Antibody Fv design against an exo-alpha-sialidase

The target is an exo-alpha-sialidase from Actinomycetota, and the sequence used may cover just one domain of it.

Target sequence: MVPEPPVLSLPRLVAAASSGSTVVAVLALRPPLAVSHDAGLTWRESGRGLPAGRAVAIADDDPDTILYAARNRLYLSRDGGRFWQAVAVELPEIEAVALIG

Starting Fv: VH: EVQLQESGPSLVKPSQTLSLTCSVTGDSVTSNLWSWIRKFPGNKLEYMGYITSRGYTYYHPSLKSRISITRDTSKNQYYLQLNSVTTEDTATYYCASSIGEVWGAGTTVTVSS VL: DIVLTQSPATLSVTPGDSVSLSCRASQSVDMLLHWYQQKSHESPRLLIKYADSLESGIPSRFSGSGSGTDFTLSINSVETEDFGMYFCQQSFLLPPTFGGGTKLEIK

A model of the two together, with the target as the first chain:
């Protein structure tokens, strides 16, 4: 008997991204994000204070660094989606490097 | 259960370097974002900076010329170094996870001649 | 830097009173505002994150509300263990900044 891969059964799924066993899903809900660290087997909520959005990306070499796009603003997490910050057009030196790389 | 404990000197002379250690238990220093926050006399809190799971750092702009945050993965510790201290650096120093989900007990540092 | 202004600076109450603490931001921080309690000789403790999300283990008499620039922490029926300092913090832009605090003290 071949075990079935886990199925994403998240409500109102809009978008997703993965890096290794980390998966971030964008939902049409509040909170608008869910994060898994076990390839979609278990999930926790993320981004409760953020507006609804349509896109997410995870840094390939750092699954704790997540970029979330909602309306006309980008949000960045550097701790795996536990806390989020807005990305200003003119970023601090550290954030400007992330946009170029 | 994540626990954080600061250690280091309680008295530092002006112009010297303040060095503090945060010992992390219940989590790996490479599995989270770790920060230093200080509380001045008069209840003013300042977020000093952080180190990410990958070793990238962020420093408050007012401290950028004199602050360093580093880590030692074999000891599961991360460190604050603040150069050229003045009496205005007298504060209680806390290590914390992320922006303040878990805090250490705090260590009071007085800068005085 | 985003400035957070907390008011009042001191709030004197009798146990059993219900109270509200204000935090006002110098610009919108959406809902990326958090509340901490610090009792004498203790470390800060996170109470509420993202304006209105109560942390696990925090009594339900605490609640938060607001978005944008105006935020409120409410304590329904203050208990003796609630006296101490309360701080708001924004994580919307770097550097994260804190308010100046409100001292909740017994009348």
């Amino acid at each position: 008997m071949v075990p079935e891969p886990p199925v994403l059964s998240l409500p109102r799924l809009v978008a997703a991204a993965s890096s290794g066993s980390t998966v971030v899903a964008v939902l049409a809900l509040r909170p608008p994000l869910a994060v898994s660290h076990d390839a979609g087997l278990t999930w926790r909520e993320s981004g409760r204070g953020l507006p609804a959005g349509r896109a997410v990306a995870i840094a390939d070499d750092d699954p704790d660094t997540i970029l979330y796009a909602a309306r006309n603003r980008l949000y960045l997490s550097r701790d795996g989606g536990r806390f989020w910050q807005a990305v200003a057009v003119e970023l601090p030196e550290i954030e400007a490097v992330a946009l170029i790389g | 259960e994540v626990q954080l404990q600061e250690s280091g000197p309680s008295l530092v002379k002006p112009s010297q370097t303040l060095s503090l250690t945060c010992s992390v238990t219940g989590d790996s220093v490479t599995s989270n974002l770790w920060s230093w926050i200080r509380k001045f006399p008069g209840n003013k809190l300042e977020y000093m900076g952080y180190i990410t799971s990958r070793g990238y750092t962020y420093y408050h702009p007012s401290l950028k010329s004199r602050i360093s945050i580093t880590r030692d993965t074999s000891k599961n510790q991360y460190y604050l170094q603040l150069n050229s201290v003045t009496t205005e650096d007298t504060a209680t120093y806390y290590c914390a996870s992320s922006i303040g989900e878990v805090w250490g007990a705090g260590t009071t540092v007085t800068v005085s001649s | 830097d985003i400035v957070l202004t907390q008011s009042p600076a001191t709030l004197s109450v009798t146990p059993g009173d219900s109270v509200s603490l204000s935090c006002r931001a110098s610009q919108s921080v959406d809902m990326l505002l958090h509340w901490y309690q610090q009792k004498s000789h203790e470390s800060p403790r996170l109470l509420i994150k993202y304006a209105d999300s109560l942390e696990s283990g925090i009594p339900s008499r605490f609640s938060g509300s607001g978005s944008g620039t105006d935020f409120t922490l409410s304590i329904n029926s203050v208990e003796t263990e609630d006296f101490g300092m309360y701080f708001c913090q924004q994580s919307f832009l770097l550097p994260p900044t804190f308010g100046g605090g409100t001292k909740l003290e017994i009348k």

Numbering runs sequentially along each chain and follows no antibody scheme. Binder residues are marked VH or VL, and unmarked residues belong to the target. The site consists mostly of loops, including Arg30, Gly47 to Pro51, an acidic stretch around Asp62, and much of Arg78 to Ala88, while Arg73 and Tyr75 lie in a strand.

All structures and binding outcomes here are model predictions, not experimental measurements. Each trial is compared with the parent sequence, meaning the best design up to that point.

Trial 1. VL Y50L would impair recognition of the target. True?

Result: True; recognition is predicted to be severely impaired. In CDR-L2, VL Tyr50 rests against Arg48 and Gly49 and hydrogen-bonds to the backbone of Arg82 and Trp84. Leucine has no polar group for such bonds, which may matter, but the variant yields no reliable pose to inspect. The parent sequence stays.

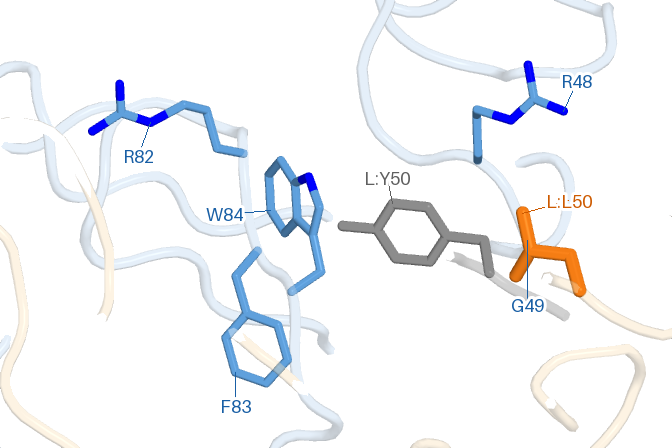
VL Y50L near Arg48, Gly49, Arg82 and Trp84, with the old side chain gray, the new one orange and target residues blue. Dashes in these pictures mark polar contacts in a single prediction; only those that persist from model to model count as bonds in the text.

Trial 2. Which word describes the binding consequence of VH Y58E with VL D52G?

Result: Decline, by prediction, and both replacements are dropped. VH Tyr58 in CDR-H2 has no consistent target contact, whereas VL Asp52 in CDR-L2 forms a salt bridge with Arg30 that glycine cannot make. Losing it may contribute, but the variant's pose is uncertain and neither replacement is tested alone.

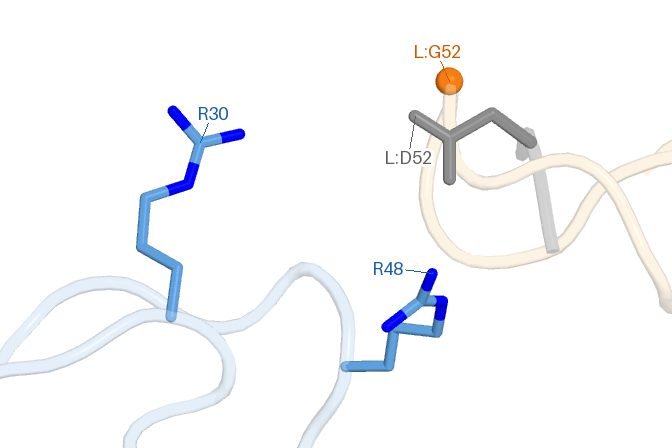
VL D52G beside Arg30 and Arg48.

Trial 3. What does VH I99F do to binding?

Result: It strengthens predicted binding and enters the parent sequence. This CDR-H3 position touches Phe83 both before and after. A flat aromatic ring plausibly fits against the target's ring better than branched isoleucine does.

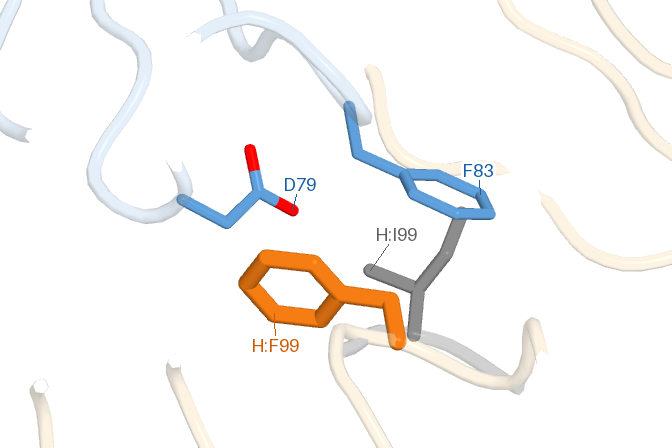
VH I99F beside Asp79 and Phe83.

Trial 4. VL Y50I would impair recognition. True?

Result: True, and the predicted loss is large, so tyrosine stays. Isoleucine keeps contact with Arg48 and Gly49 and adds Gly47, while VH Arg54 picks up Pro63, but the hydrogen bond to the Arg82 backbone disappears. As with leucine, a branched hydrocarbon seems ill suited to a spot lined with polar backbone groups.

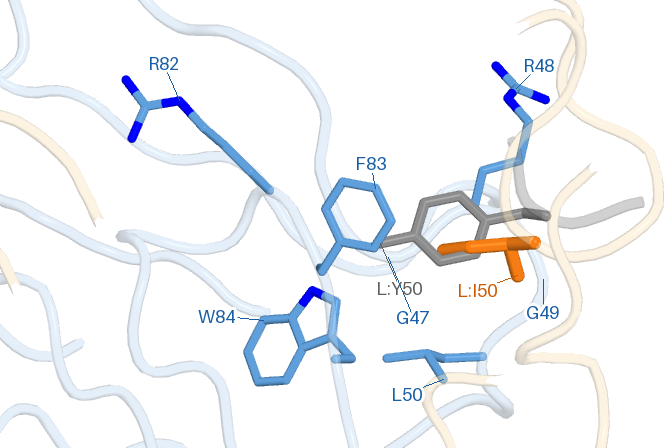
VL Y50I among Gly47, Arg48, Gly49 and Arg82.

Trial 5. How would you sum up the binding consequence of VH S98K?

Result: A steep predicted decline, and the replacement is discarded. VH Ser98 in CDR-H3 hydrogen-bonds to Asp79 and fits against both Asp79 and Phe83. Lysine could in principle pair with the aspartate, yet no dependable pose emerges, suggesting that the space is too tight for a long side chain.

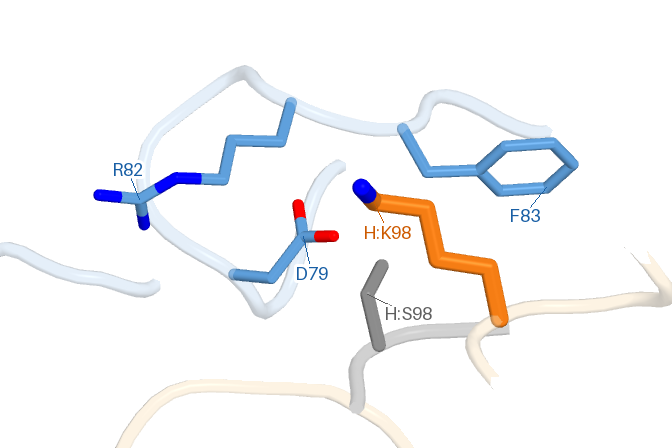
VH S98K near Asp79, Arg82 and Phe83.

Trial 6. What do VH N32G and VL Y50A together do to binding?

Result: They strengthen modelled binding, and both join the parent sequence. VH Asn32 in CDR-H1 only grazes Asp79 and Arg82, whereas the glycine hydrogen-bonds to Asp64 through its backbone. VL Ala50 keeps only the Arg48 contact, and VL Leu32 gains Tyr75. VH Ser53 now touches Asp64 without hydrogen-bonding to it, VH Glu101 leaves Phe83, and the salt bridge from VL Asp52 to Arg30 is lost. Smaller residues may let the loops settle differently, but the credit cannot be divided between them.

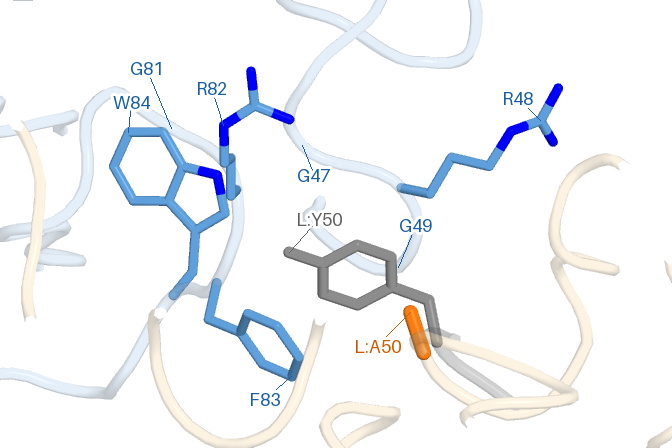
VL Y50A near Arg48, Gly49 and Arg82.

Trial 7. VL S53R with VL S91Y would impair recognition. True?

Result: True; the predicted impairment is severe, and neither is kept. VL Ser53 in CDR-L2 hydrogen-bonds to Arg48, and VL Ser91 in CDR-L3 to the Trp84 backbone. Arginine would bring like charges together, and tyrosine may crowd a close fit. With no trustworthy pose, either could be responsible.

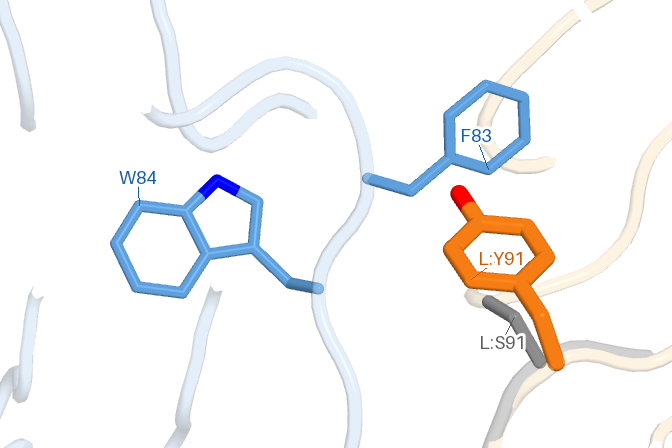
VL S91Y beside Phe83 and Trp84, with the variant overlaid on the earlier design's pose.

Trial 8. How would you describe the binding consequence of VH Y50I with VH F99V?

Result: A large computed decline, leaving the parent sequence unchanged. VH position 50 in CDR-H2 merely brushes Arg78 with either residue, and VH Val99 still touches Phe83, so the contacts explain little. Losing the ring at VH 99 would fit trial 3, though the other replacement may also cost something.

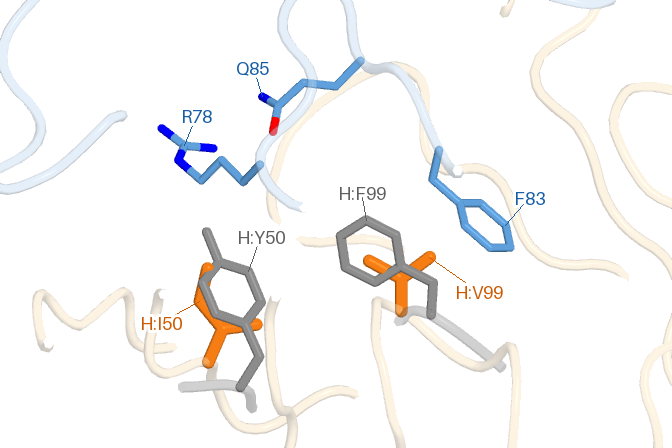
VH F99V and VH Y50I with Arg78, Phe83 and Gln85.

Trial 9. What does VL D30Y do to binding?

Result: It greatly weakens predicted binding and is set aside. VL Asp30 in CDR-L1 makes a salt bridge with Arg73 and a hydrogen bond with Tyr75. The variant cannot be placed with confidence, plausibly because a bulky neutral ring cannot stand in for that carboxylate.

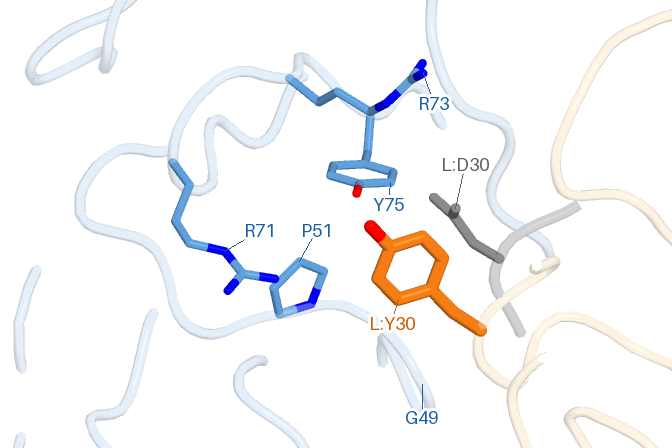
VL D30Y near Pro51, Arg73 and Tyr75.

Trial 10. VH F99Y with VL D30E would impair recognition. True?

Result: Not true; recognition is predicted to improve, and both enter the parent sequence. VH Tyr99 keeps a ring against Phe83 and adds a hydrogen bond to Gln85. VL Glu30 preserves the bonds to Arg73 and Tyr75, and its longer side chain also lies against Tyr75. VH Ser98 loses some packing with Asp79. Each replacement retains the old chemistry and adds a contact, so either or both may help.

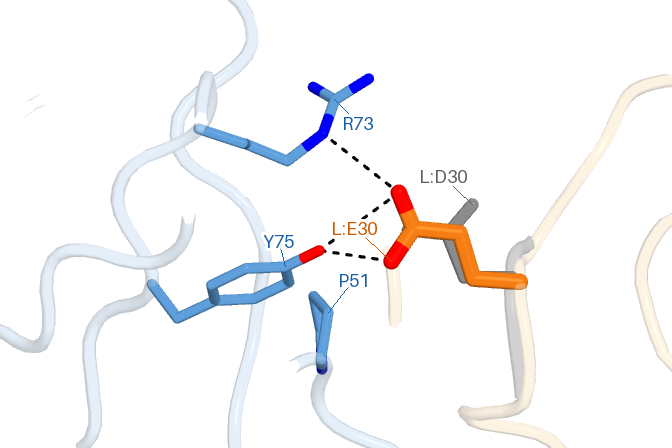
VL D30E beside Pro51, Arg73 and Tyr75.

Trial 11. How would you sum up the binding consequence of VH G32L with VL F92V?

Result: A sharp predicted decline, so neither is adopted. VH Leu32 loses the backbone hydrogen bond to Asp64 and only skims Arg82. VH Ser53 also leaves Asp64, although VH Glu101 gains contact with Arg82. In CDR-L3, VL Val92 retains the phenylalanine's packing and backbone-to-backbone bond with Ala86. The losses around Asp64 point toward the leucine, but this pair cannot establish that.

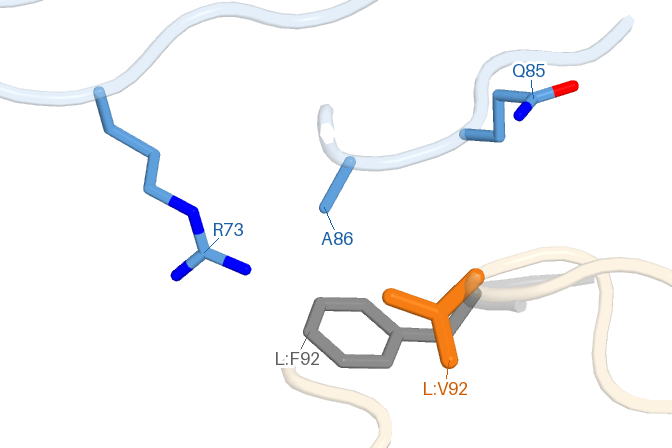
VL F92V near Arg73, Gln85 and Ala86.

Trial 12. What does VL A50E do to binding?

Result: It strengthens computed binding and becomes part of the parent sequence. Where alanine only touches Arg48, glutamate lies along Gly47 and Gly49 and hydrogen-bonds to the backbone of Arg48 and Gly49. A carboxylate accepts bonds from backbone NH groups, which probably suits this loop in a way leucine and isoleucine cannot. VL Leu32 gains Trp84 and Gln85, and VL Asp52 recovers its salt bridge with Arg30. In exchange, VH Leu33 leaves Asp79 and VL Ser53 loses its hydrogen bond to Arg48.

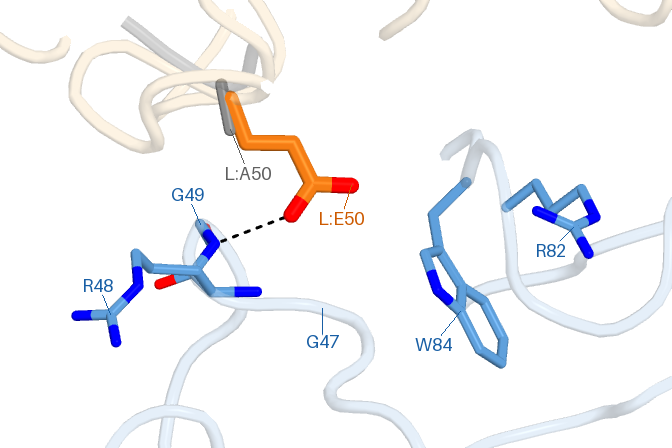
VL A50E alongside Gly47, Arg48 and Gly49.

Trial 13. VH S31K with VL L93K would impair recognition. True?

Result: Not true; predicted recognition stays about level, and the parent sequence is retained. VH position 31 in CDR-H1 hardly reaches Asp64 as either serine or lysine. In CDR-L3, VL Lys93 gives up the leucine's contact with Ala88. Both positions appear peripheral, unless their effects cancel.

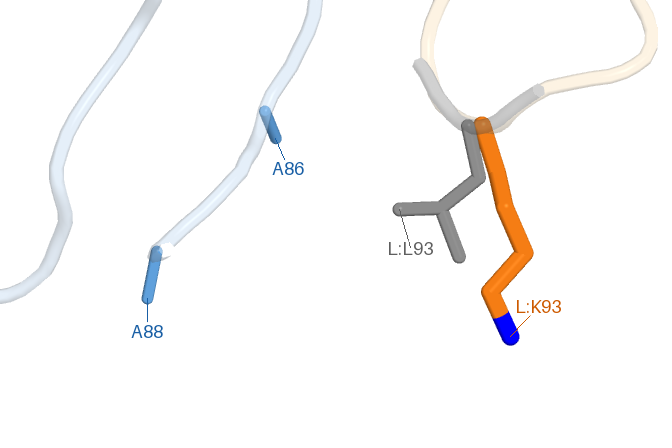
VL L93K near Ala86 and Ala88.

Trial 14. How would you describe the binding consequence of VH L33G?

Result: A large predicted decline, so leucine remains. VH Leu33 in CDR-H1 leans against Arg78, whose long side chain offers a hydrocarbon surface. Glycine removes that support and may also loosen the loop, although no reliable pose is available to show it.

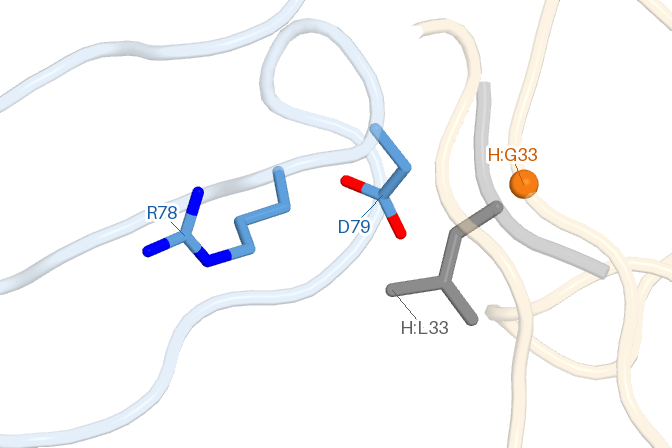
VH L33G beside Arg78 and Asp79, with the variant superimposed on the earlier design's pose.

Trial 15. What do VH G32Q and VL E30L together do to binding?

Result: They greatly weaken modelled binding, and both are dropped. Leucine cannot reproduce the bonds from VL Glu30 to Arg73 and Tyr75, and glutamine may disturb the approach of the VH Gly32 backbone to Asp64. The pose is uncertain and the effects are inseparable, but both ideas agree with trials 9 and 11.

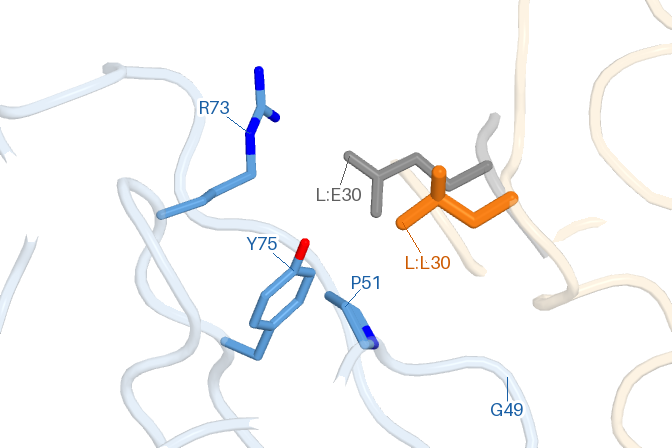
VL E30L near Pro51, Arg73 and Tyr75.

Trial 16. VL E50Y with VL S91N would impair recognition. True?

Result: True; recognition is predicted to be impaired, and the parent sequence stands. VL Tyr50 covers Gly47 to Gly49 and bonds to the Arg82 backbone, but lacks glutamate's bonds to Arg48 and Gly49. VL Asn91 trades the Trp84 backbone bond for packing and a hydrogen bond with Gln85. VL Leu93 gains Ala86, while VL Leu32 loses Tyr75 and Trp84. The new contacts apparently fail to compensate, though neither replacement can be singled out.

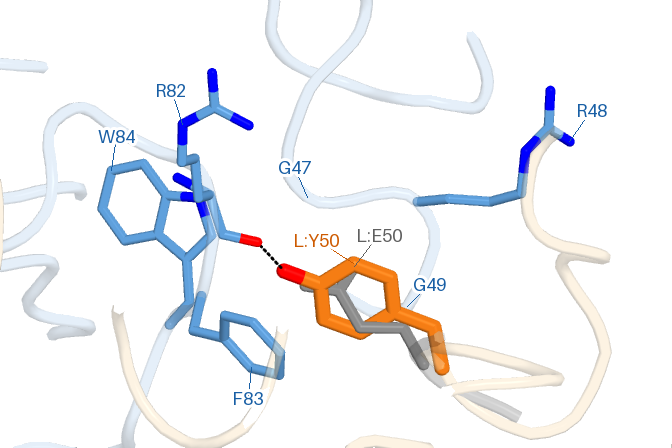
VL E50Y among Gly47, Arg48, Gly49 and Arg82.

The best design overall comes from trial 12 and carries VH N32G, VH I99Y, VL D30E and VL Y50E relative to the start. It is predicted to bind far better than the starting Fv, with a confidently modelled interface.

Final Fv: VH: EVQLQESGPSLVKPSQTLSLTCSVTGDSVTSGLWSWIRKFPGNKLEYMGYITSRGYTYYHPSLKSRISITRDTSKNQYYLQLNSVTTEDTATYYCASSYGEVWGAGTTVTVSS VL: DIVLTQSPATLSVTPGDSVSLSCRASQSVEMLLHWYQQKSHESPRLLIKEADSLESGIPSRFSGSGSGTDFTLSINSVETEDFGMYFCQQSFLLPPTFGGGTKLEIK

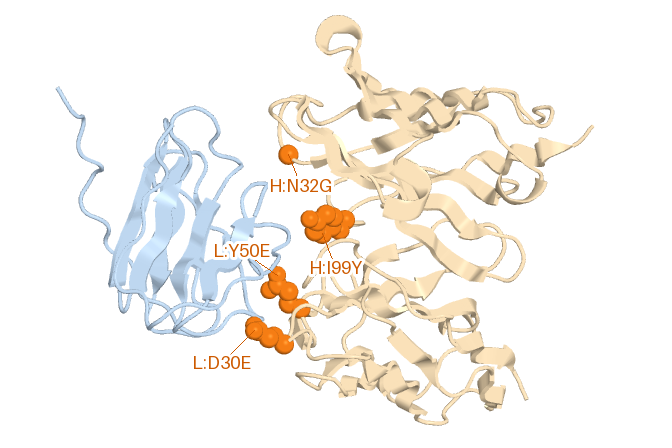
The whole final complex, with the target pale blue, the binder pale orange and side chains that differ from the start as orange spheres.

What does this target want from a binder? The predictions favor an aromatic ring at VH 99 against Phe83, with tyrosine also reaching Gln85, and leucine at VH 33 against Arg78. They favor an acid at VL 30 for Arg73 and Tyr75, and glutamate at VL 50 for the backbone of Arg48 and Gly49. Close approaches seem to need small residues: serine at VH 98 for Asp79 and, on evidence from paired replacements only, glycine at VH 32 for Asp64 and serine at VL 91 for Trp84.

The final model also has VL Leu32 against Leu50, Tyr75, Trp84 and Gln85, and salt bridges from VH Arg54 to Asp61 and Asp62, VH Glu101 to Arg82, and VL Asp52 to Arg30, though none of these positions is tested alone. The predictions argue against leucine or isoleucine at VL 50, removing the acid at VL 30, stripping the side chain from VH 33, and adding bulk at VH 98 or, less certainly, at VH 32 and VL 91.